# Side-chain swaps in a minibinder against a Bacteroidota sigma factor

The target was a sigma-70 family RNA polymerase sigma factor from Bacteroidota, possibly a single domain of it.

Target sequence: MTPHPDHKYMEALKSNDSLLIEEIYRRFSHRIKQLVVKNSGTETDAADLFQEVLVELHRKVTVQGFILTCPFEAFLYLVCRNRWINELHKRKGYTVTITGEEGFTMDKDVAENYEALLIQEKRKMLLDEKLAELGDGCRSLLILSWSGKPMQEVADILNFTYAYVRKKKTECMSKLISLVKEAPGFSALKW

Starting binder: MSEIDEIGRFLDRTIAALDSLIDEIERRGDKTKNKELKKMLKKLAERAKEIKRELTKINRDLKQ

Structure prediction before any mutation:
């Protein structure tokens, strides 16, 4: 899956592109302000929340390699909404329901869907990273094998014998498994 | 437990999580009247399905 075109805003946060960061504030801050003010907050609360979330998104793209696959406004709104609900929970001591969400409305469950997909993408990215570390020969063979082609066709494409391809595939799989298990990030991603 | 079993379990659980996620995203997409949200949810489901397909192929090779 390719990044959403709005991933440019994530890259802007990573590179401190002041023009695009100014655009983020100009285009998206009003909706966050309305969310906060209509739900027991002040304009100062809204400004603080917006800034805190942009810092969090900066860390997601720089530290975690986050790839945005949906509209930036929708994602930004969901993150801000969840943080504001948590802040109200902290202030009031009970769970609050957000009101005044005209137009696009997202709930906690939808935000959890995005977060869950992000974790699965990190798991896939780990596999892709280790696949690339195998070298072009193993990588090409495994990718062709997983494309659904019969192994004789894979052998023909790679200009190998069938027997060689079968043996090489086993060696490549064993190497991939070892690389994944030994990866520094695997302990955080295993179940 | 062998390295193969550990990685196999990792893939099994990841695929199961993707199945649950796909079902939930598609159910929400079918219910929503918001066209932009529906389009976004459809793209998320498509990405989850792509990851699931790729992991399933790897998992099958692991178990053979």
């Amino acid at each position: 899956m390719t990044p959403h075109p709005d991933h440019k805003y994530m890259e802007a946060l990573k590179s401190n592109d002041s023009l695009l960061i100014e655009e983020i504030y100009r285009r998206f801050s009003h909706r966050i302000k309305q969310l906060v003010v209509k739900n027991s907050g002040t304009e100062t609360d809204a400004a603080d929340l917006f800034q805190e979330v942009l810092v969090e998104l900066h860390r997601k793209v720089t530290v975690q390699g986050f790839i945005l696959t949906c509209p930036f406004e929708a994602f930004l709104y969901l993150v801000c909404r969840n943080r504001w609900i948590n802040e109200l929970h902290k202030r009031k001591g009970y769970t609050v329901t957000i009101t005044g969400e005209e137009g696009f409305t997202m709930d906690k469950d939808v935000a959890e869907n995005y977060e869950a997909l992000l974790i699965q993408e990190k798991r896939k990215m780990l596999l892709d990273e280790k696949l690339a570390e195998l070298g072009d020969g193993c990588r090409s063979l495994l990718i062709l094998s997983w494309s659904g082609k019969p192994m004789q066709e894979v052998a023909d494409i790679l200009n190998f014998t069938y027997a060689y391809v079968r043996k090489k595939k086993t060696e490549c799989m064993s190497k991939l498994i070892s690389l994944v298990k030994e990866a520094p990030g695997f302990s955080a991603l295993k179940w | 437990m062998s390295e193969i079993d550990e990685i196999g379990r990792f893939l099994d659980r990841t695929i199961a999580a993707l199945d649950s996620l796909i079902d939930e995203i598609e159910r929400r997409g079918d219910k929503t009247k918001n066209k932009e949200l529906k389009k976004m949810l459809k793209k998320l489901a498509e990405r989850a399905k792509e990851i699931k397909r790729e992991l399933t192929k790897i998992n099958r090779d692991l178990k053979q």

All structures and binding outcomes here were computed predictions, not measurements.

## Step 1

We modeled Glu3 to Phe, Leu21 to Lys and Arg28 to Met in the binder's first helix, and the set appeared to impair binding severely. The variant could not be placed reliably. Glu3 had rested on the target's Lys181, Leu21 on its Asn113, Ala116 and Leu117, and Arg28 had formed a salt bridge with its Asp109. Putting a charge on a largely nonpolar patch and removing an ion pair were both plausible costs.

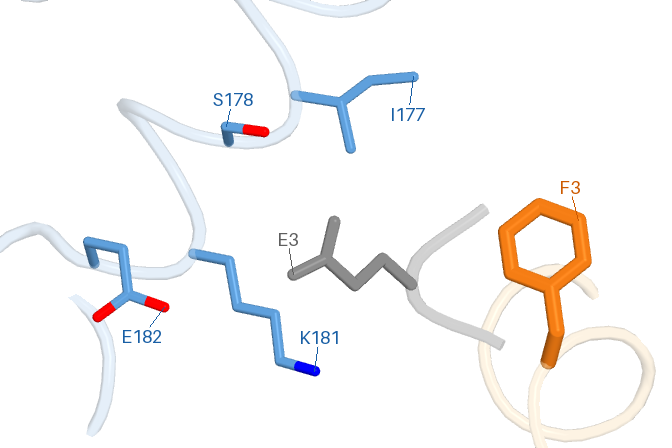
Glu3 to Phe, overlaid on the earlier pose near target Lys181 and Glu182, with the old side chain gray, the new one orange and target residues blue. Only one of the repeated predictions is pictured each time, with dashes for its possible hydrogen bonds; the discussion ignores those that don't recur across predictions.

## Step 2

When Phe10 to Val and Arg13 to Val were introduced into the binder, the predicted complex was far weaker. No dependable pose emerged. Phe10 had sat among the target's Arg123, Phe186, Leu189 and Lys190, while Arg13 lay against its Trp191. Valine was probably too short to replace that packing, and its branched shape also suits helices poorly.

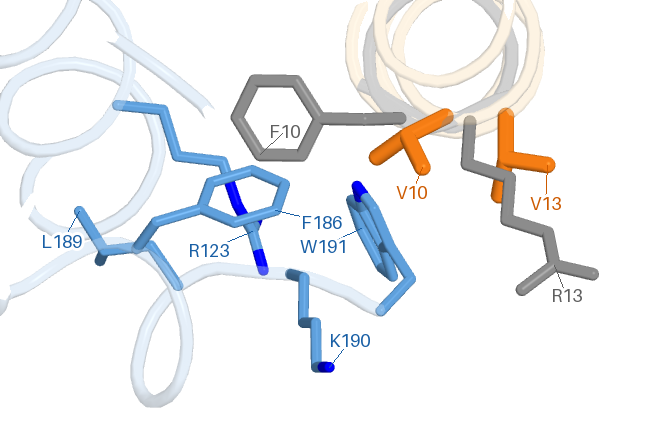
Phe10 to Val and Arg13 to Val, overlaid on the earlier pose beside target Phe186, Leu189 and Trp191.

## Step 3

Our model suggested that the binder swaps Glu3 to Asp, Glu24 to Ser and Arg28 to Lys greatly enhanced recognition of the target. Asp3 formed a salt bridge with the target's Lys181 and no longer sat close to its like-charged Glu182. Lys28 paired with the target's Asp107 as well as Asp109, whereas Ser24 gave up a hydrogen bond to its Asn113.

Better charge matching at both ends of the helix may have explained the gain, though no swap was tested alone. All three were carried forward in the best design so far.

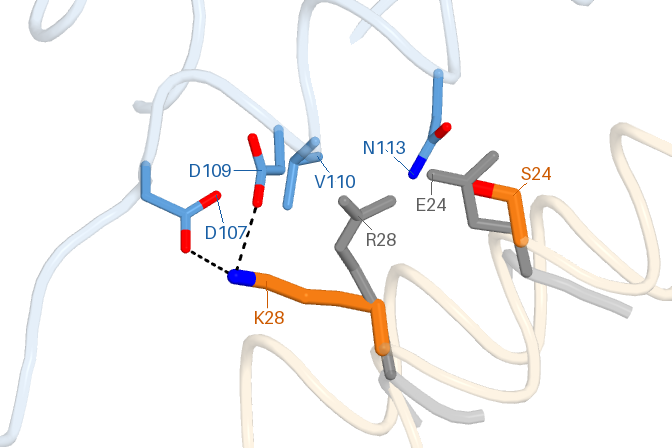
Arg28 to Lys and Glu24 to Ser, with target Asp107, Asp109, Val110 and Asn113.

## Step 4

Compared with the best design so far, the binder with Glu6 to Gly and Ala17 to Phe was predicted to have sharply reduced affinity. Phe17 kept alanine's contact with the target's Trp191 and also reached its Ala116 and Gln120. Gly6, however, lost glutamate's salt bridges to target Lys181 and Lys190. That loss, along with glycine's tendency to loosen helices, seemed the likelier cause.

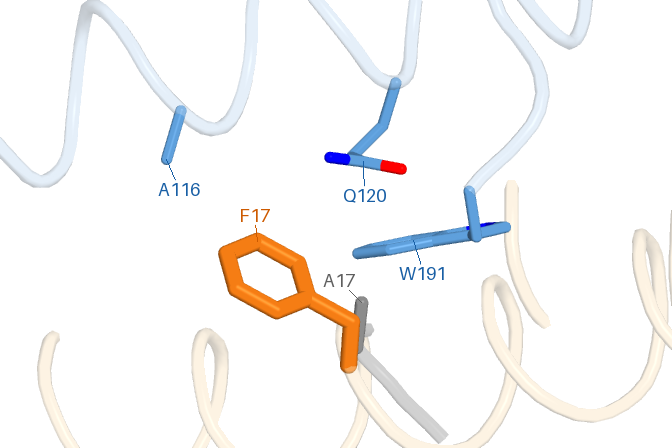
Ala17 to Phe, with target Ala116, Gln120 and Trp191.

## Step 5

In our calculations, Phe10 to Arg with Thr14 to Glu in the binder was predicted to weaken binding greatly. The pose became uncertain. Thr14 had packed against the target's Arg123 and hydrogen-bonded to its Trp191, next to the Phe10 site. Two charged side chains probably suited this partly hydrophobic region poorly, especially with the new arginine near target Arg123 and Lys190.

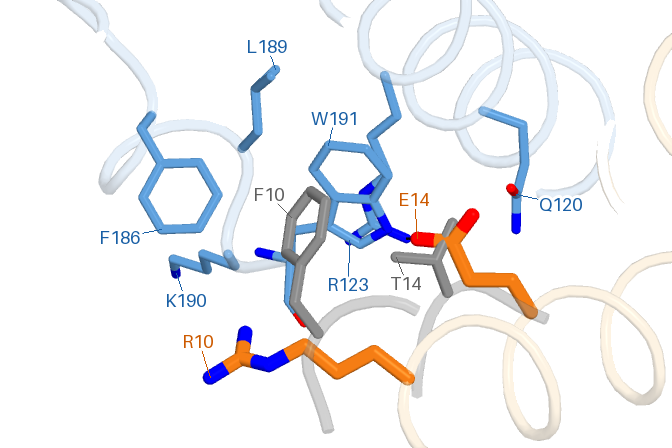
Phe10 to Arg and Thr14 to Glu, with target Arg123, Phe186, Leu189 and Trp191.

## Step 6

Here the binder swaps Asp3 to Asn, Ala17 to Arg and Glu54 to Arg lowered predicted binding steeply. The model found no convincing arrangement. Asp3 had paired with the target's Lys181, and Glu54, on the binder's second helix, with target Lys124. Neutralizing one acid and reversing the other plausibly cost both attractions, while Arg17 brought a charge to a spot facing target Trp191.

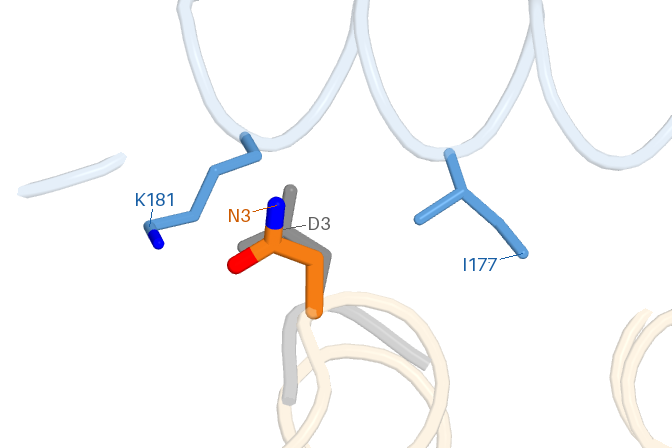
Asp3 to Asn, overlaid on the earlier pose near target Ile177 and Lys181.

## Step 7

The modeled binder swaps were Glu6 to Arg and Lys31 to Arg, and they appeared to impair binding heavily. Position 31 made no lasting contact with the target in either form. Arg6 made none either, forfeiting the salt bridges to target Lys181 and Lys190. Together with step 4, this pointed to a preference for an acid at binder position 6.

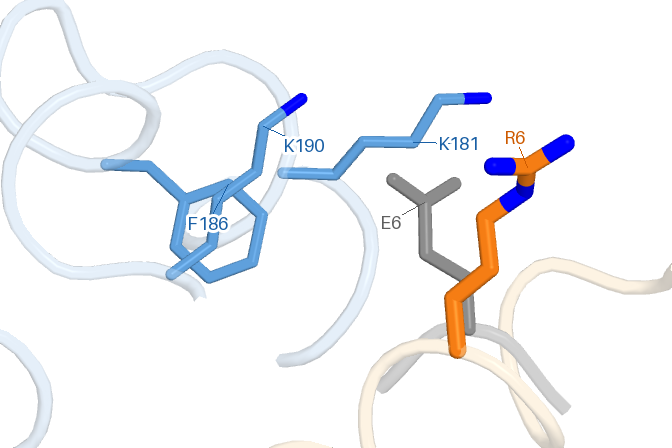
Glu6 to Arg, with target Lys181, Phe186 and Lys190.

## Step 8

With Asp3 to Glu, Phe10 to Arg and Arg47 to Gln in the binder, the computed complex was much weaker. Its geometry was unreliable. Binder Arg47 had lain on the target's Leu117 and formed a salt bridge with its Glu121, which neutral glutamine could not reproduce. The variant also lacked the ring at position 10 and undid one of the step 3 swaps, so each change was a possible contributor.

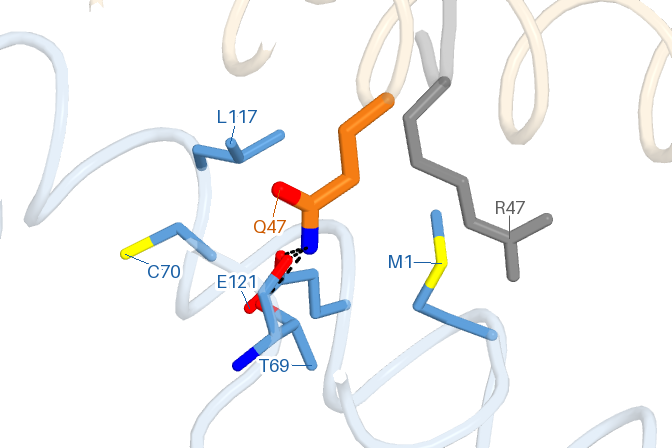
Arg47 to Gln, with target Leu117 and Glu121.

## Step 9

The model suggested that Ile4 to Arg and Phe10 to Trp in the binder enhanced recognition of the target. Arg4 settled against the target's Ile177, which isoleucine had only grazed. Trp10 retained packing on target Arg123, Phe186 and Leu189, lost Lys190, and added Leu127 and Trp191. It also gained a hydrogen bond to the backbone of target Leu189, although binder Glu6 lost its bridge to target Lys190.

Tryptophan offers a broader ring and a hydrogen-bond donor that phenylalanine lacks, which plausibly suited this site, but Arg4 may have helped too. Both swaps joined the best design so far.

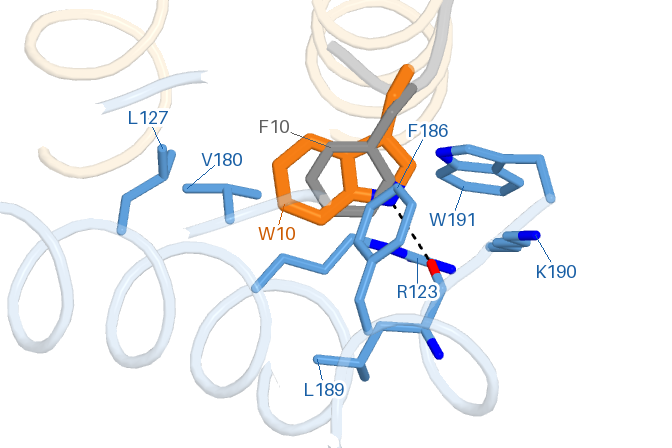
Phe10 to Trp, with target Arg123, Leu127, Phe186, Leu189 and Trp191.

## Step 10

Relative to the best design so far, the binder swaps Trp10 to Arg, Leu37 to Asp and Arg47 to Gln were predicted to reduce affinity drastically. Arg10 touched the target's Phe186 and Trp191 and hydrogen-bonded to the Phe186 backbone, but no longer packed on its Arg123, Leu127 or Leu189. Asp37 lost leucine's contact with target Val110. Gln47 stayed on target Leu117 without the bridge to Glu121. The penalty may have been spread across all three sites.

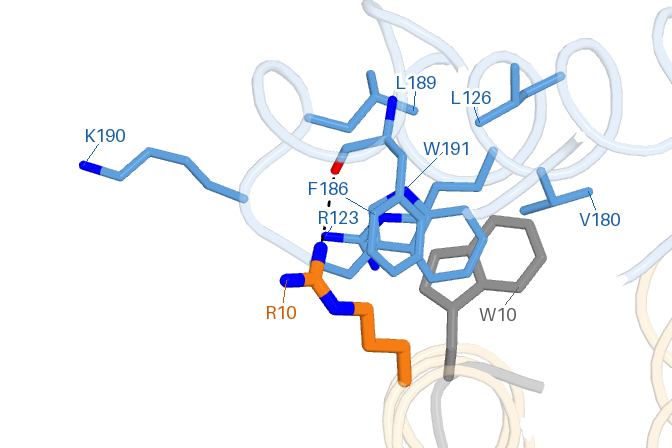
Trp10 to Arg, with target Arg123, Phe186, Leu189 and Trp191.

## Step 11

In the calculations, Trp10 to Arg, Thr14 to Ile and Asp61 to Lys in the binder were predicted to weaken binding severely. No trustworthy pose remained. Besides the missing ring, isoleucine lacked the hydroxyl with which Thr14 could bond to target Trp191. Asp61 had hydrogen-bonded to the target's Trp146 and paired with its Lys169, so a lysine there would probably have been repelled.

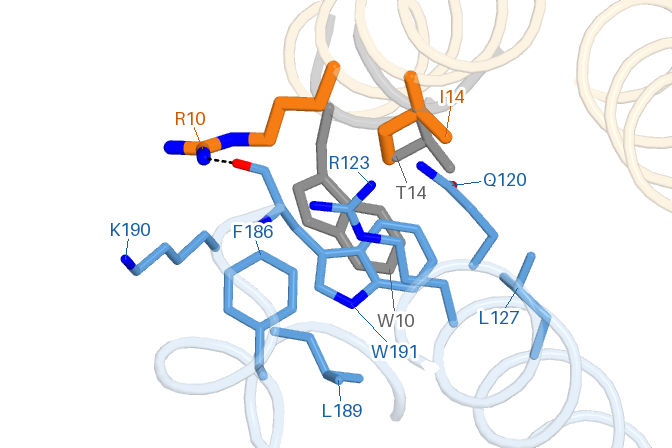
Trp10 to Arg and Thr14 to Ile, with target Arg123, Leu127, Phe186 and Trp191.

## Step 12

Here Ala17 to Phe, Lys57 to Tyr and Ile58 to Val in the binder kept predicted binding about steady. Phe17 again reached the target's Ala116 and Gln120. Tyr57 and Val58 both stayed on target Trp146, with the tyrosine extending to Gly148. The added contacts brought no net benefit, and the swaps were not kept. The apparent tolerance of Phe17 strengthened the suspicion that Gly6 had caused the drop in step 4.

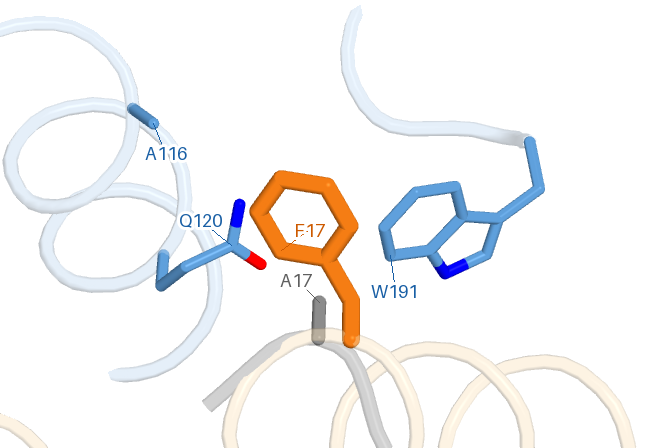
Ala17 to Phe, with target Ala116, Gln120 and Trp191.

## Step 13

We modeled Ala17 to Leu with Leu21 to Gln in the binder, and the pair appeared to impair binding. Leu17 touched the target's Gln120 and Trp191. Gln21 hydrogen-bonded to the backbone of target Ala116 but left Asn113 and Leu117, and binder Trp10 and Thr14 each lost an interaction with target Trp191. Since a larger residue at 17 had been tolerated in step 12, the loss of leucine's nonpolar packing at 21 was the more likely explanation.

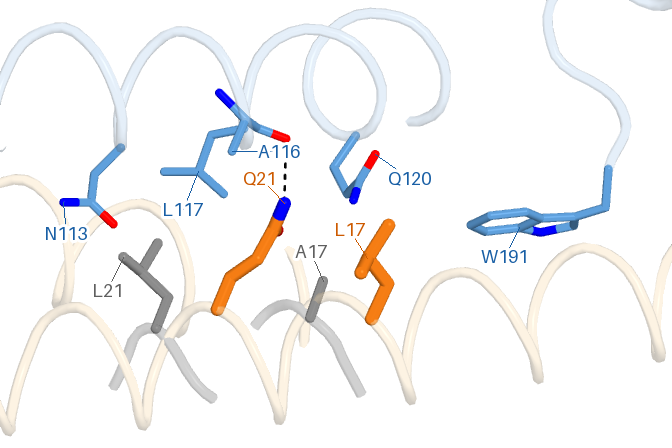
Leu21 to Gln and Ala17 to Leu, with target Asn113, Ala116, Leu117 and Trp191.

## Step 14

When Arg13 to Tyr, Lys28 to Tyr and Leu44 to Trp were introduced into the binder, the predicted complex was essentially no different. Tyr13 took over the contact with the target's Trp191. Lys28 by then only brushed target Asp109, whereas Tyr28 hydrogen-bonded to Asp107 and lay against Asp109 and Val110. Trp44 added target Val110 to leucine's partners, Tyr114 and Leu117. These sites seemed to have room for rings without rewarding them, and the swaps were set aside.

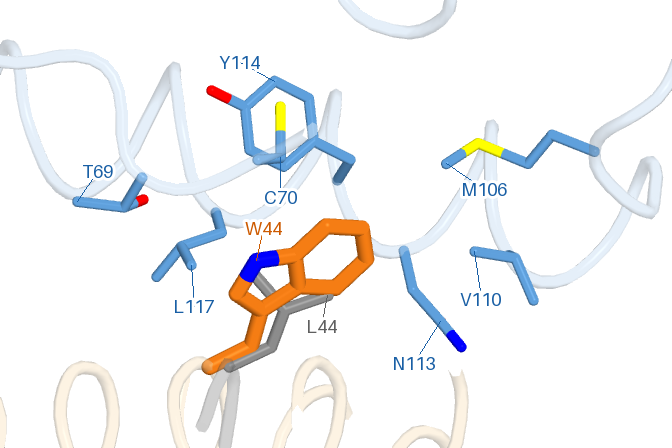
Leu44 to Trp, with target Val110, Tyr114 and Leu117.

## Step 15

Our model suggested that the binder swaps Trp10 to Arg, Met40 to Lys and Asp61 to Lys strongly hindered recognition of the target. The binder's placement was unresolved. Two swaps repeated those of step 11, and the third put a charge where Met40 had covered the target's nonpolar Pro71 and Val110. Its own effect could not be separated from theirs.

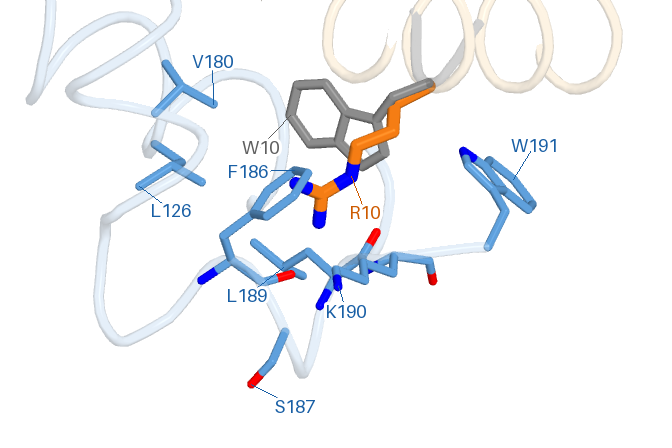
Trp10 to Arg, overlaid on the earlier pose near target Phe186, Leu189, Lys190 and Trp191.

## Step 16

Compared with the best design so far, Asp3 to His, Ala17 to Tyr and Leu37 to Phe in the binder were predicted to roughly preserve affinity. His3 stayed against the target's Lys181 without a salt bridge, suggesting that this ion pair was dispensable or its loss was offset. Tyr17 reached target Ala116 and Gln120, as phenylalanine had, and Phe37 traded target Val110 for Met106 and Asp107. None was carried forward.

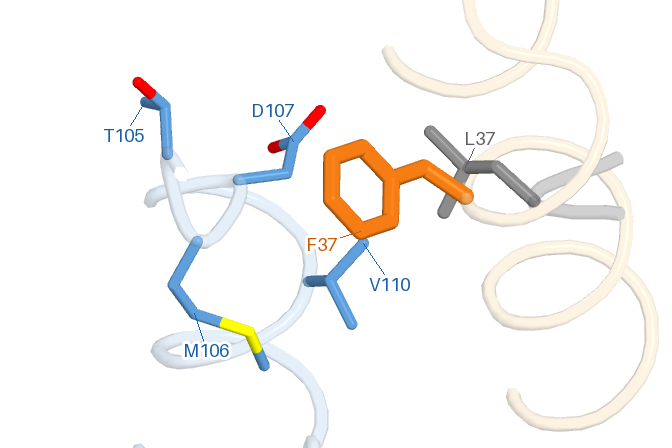
Leu37 to Phe, with target Met106, Asp107 and Val110.

## Step 17

In our calculations, Glu6 to Gln, Ile51 to Val and Ile58 to Glu in the binder were predicted to weaken binding greatly. The model settled on no reliable pose. Gln6 lacked the charge that had paired with the target's Lys181. Val51 shortened a side chain that had packed on target Glu121 and Lys124, and Glu58 replaced a nonpolar contact on target Trp146 with an acid. Any of these could have contributed.

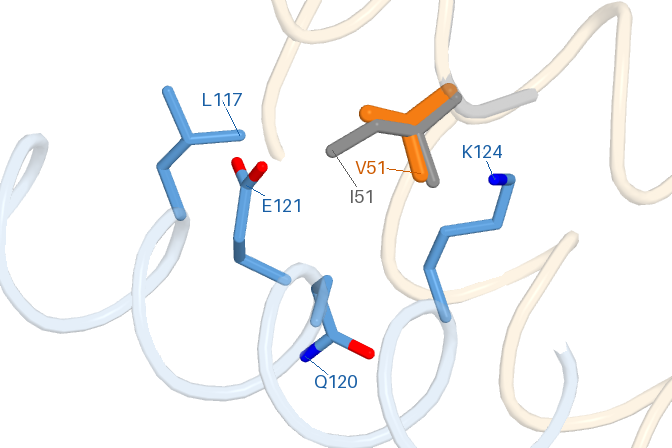
Ile51 to Val, overlaid on the earlier pose near target Glu121 and Lys124.

## The final design

The best design overall came from step 9 and carried Glu3 to Asp, Ile4 to Arg, Phe10 to Trp, Glu24 to Ser and Arg28 to Lys. It was predicted to bind far better than the starting binder, with a confidently modeled interface.

Final binder: MSDRDEIGRWLDRTIAALDSLIDSIERKGDKTKNKELKKMLKKLAERAKEIKRELTKINRDLKQ

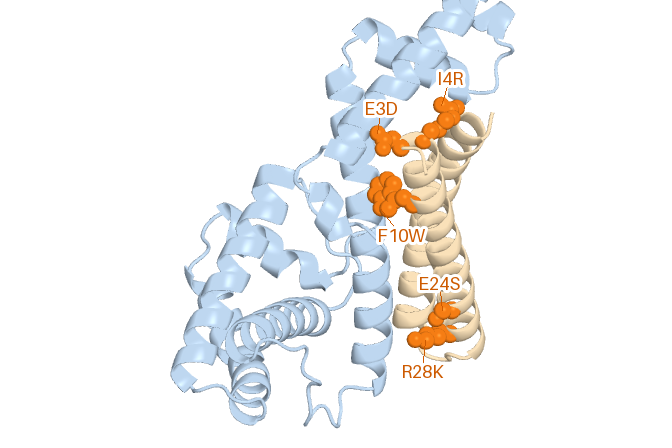
The final complex, with the target pale blue, the binder pale orange and side chains that differ from the start as orange spheres.

## What this target wants

Because swaps always came in groups, preferences at single positions remained inferences. The predictions most consistently favored a large aromatic at binder position 10, against the target's Arg123, Leu127, Phe186, Leu189 and Trp191. Tryptophan featured in the best design, and every variant with arginine or valine there fared far worse. Nearby, binder Thr14 supplied a hydrogen bond to target Trp191.

They also favored acids facing the target's lysines, most clearly binder Glu6 at Lys181, with weaker evidence for binder Glu54 at Lys124 and Asp61 at Lys169. Binder Arg47 provided the opposite charge for target Glu121.

The remaining surface appeared to suit nonpolar side chains: binder Leu21 on target Ala116 and Leu117, binder residues 37, 40 and 44 over target Pro71, Val110 and Tyr114, and binder residue 58 on target Trp146. Aromatics at binder positions 13, 17, 28, 37, 44 and 57 were tolerated without net gain. The changes to avoid, by these predictions, were removing the ring at 10, neutralizing or reversing the charge pairs at 6, 47, 54 and 61, and putting polar or charged groups at 21, 37, 40 or 58.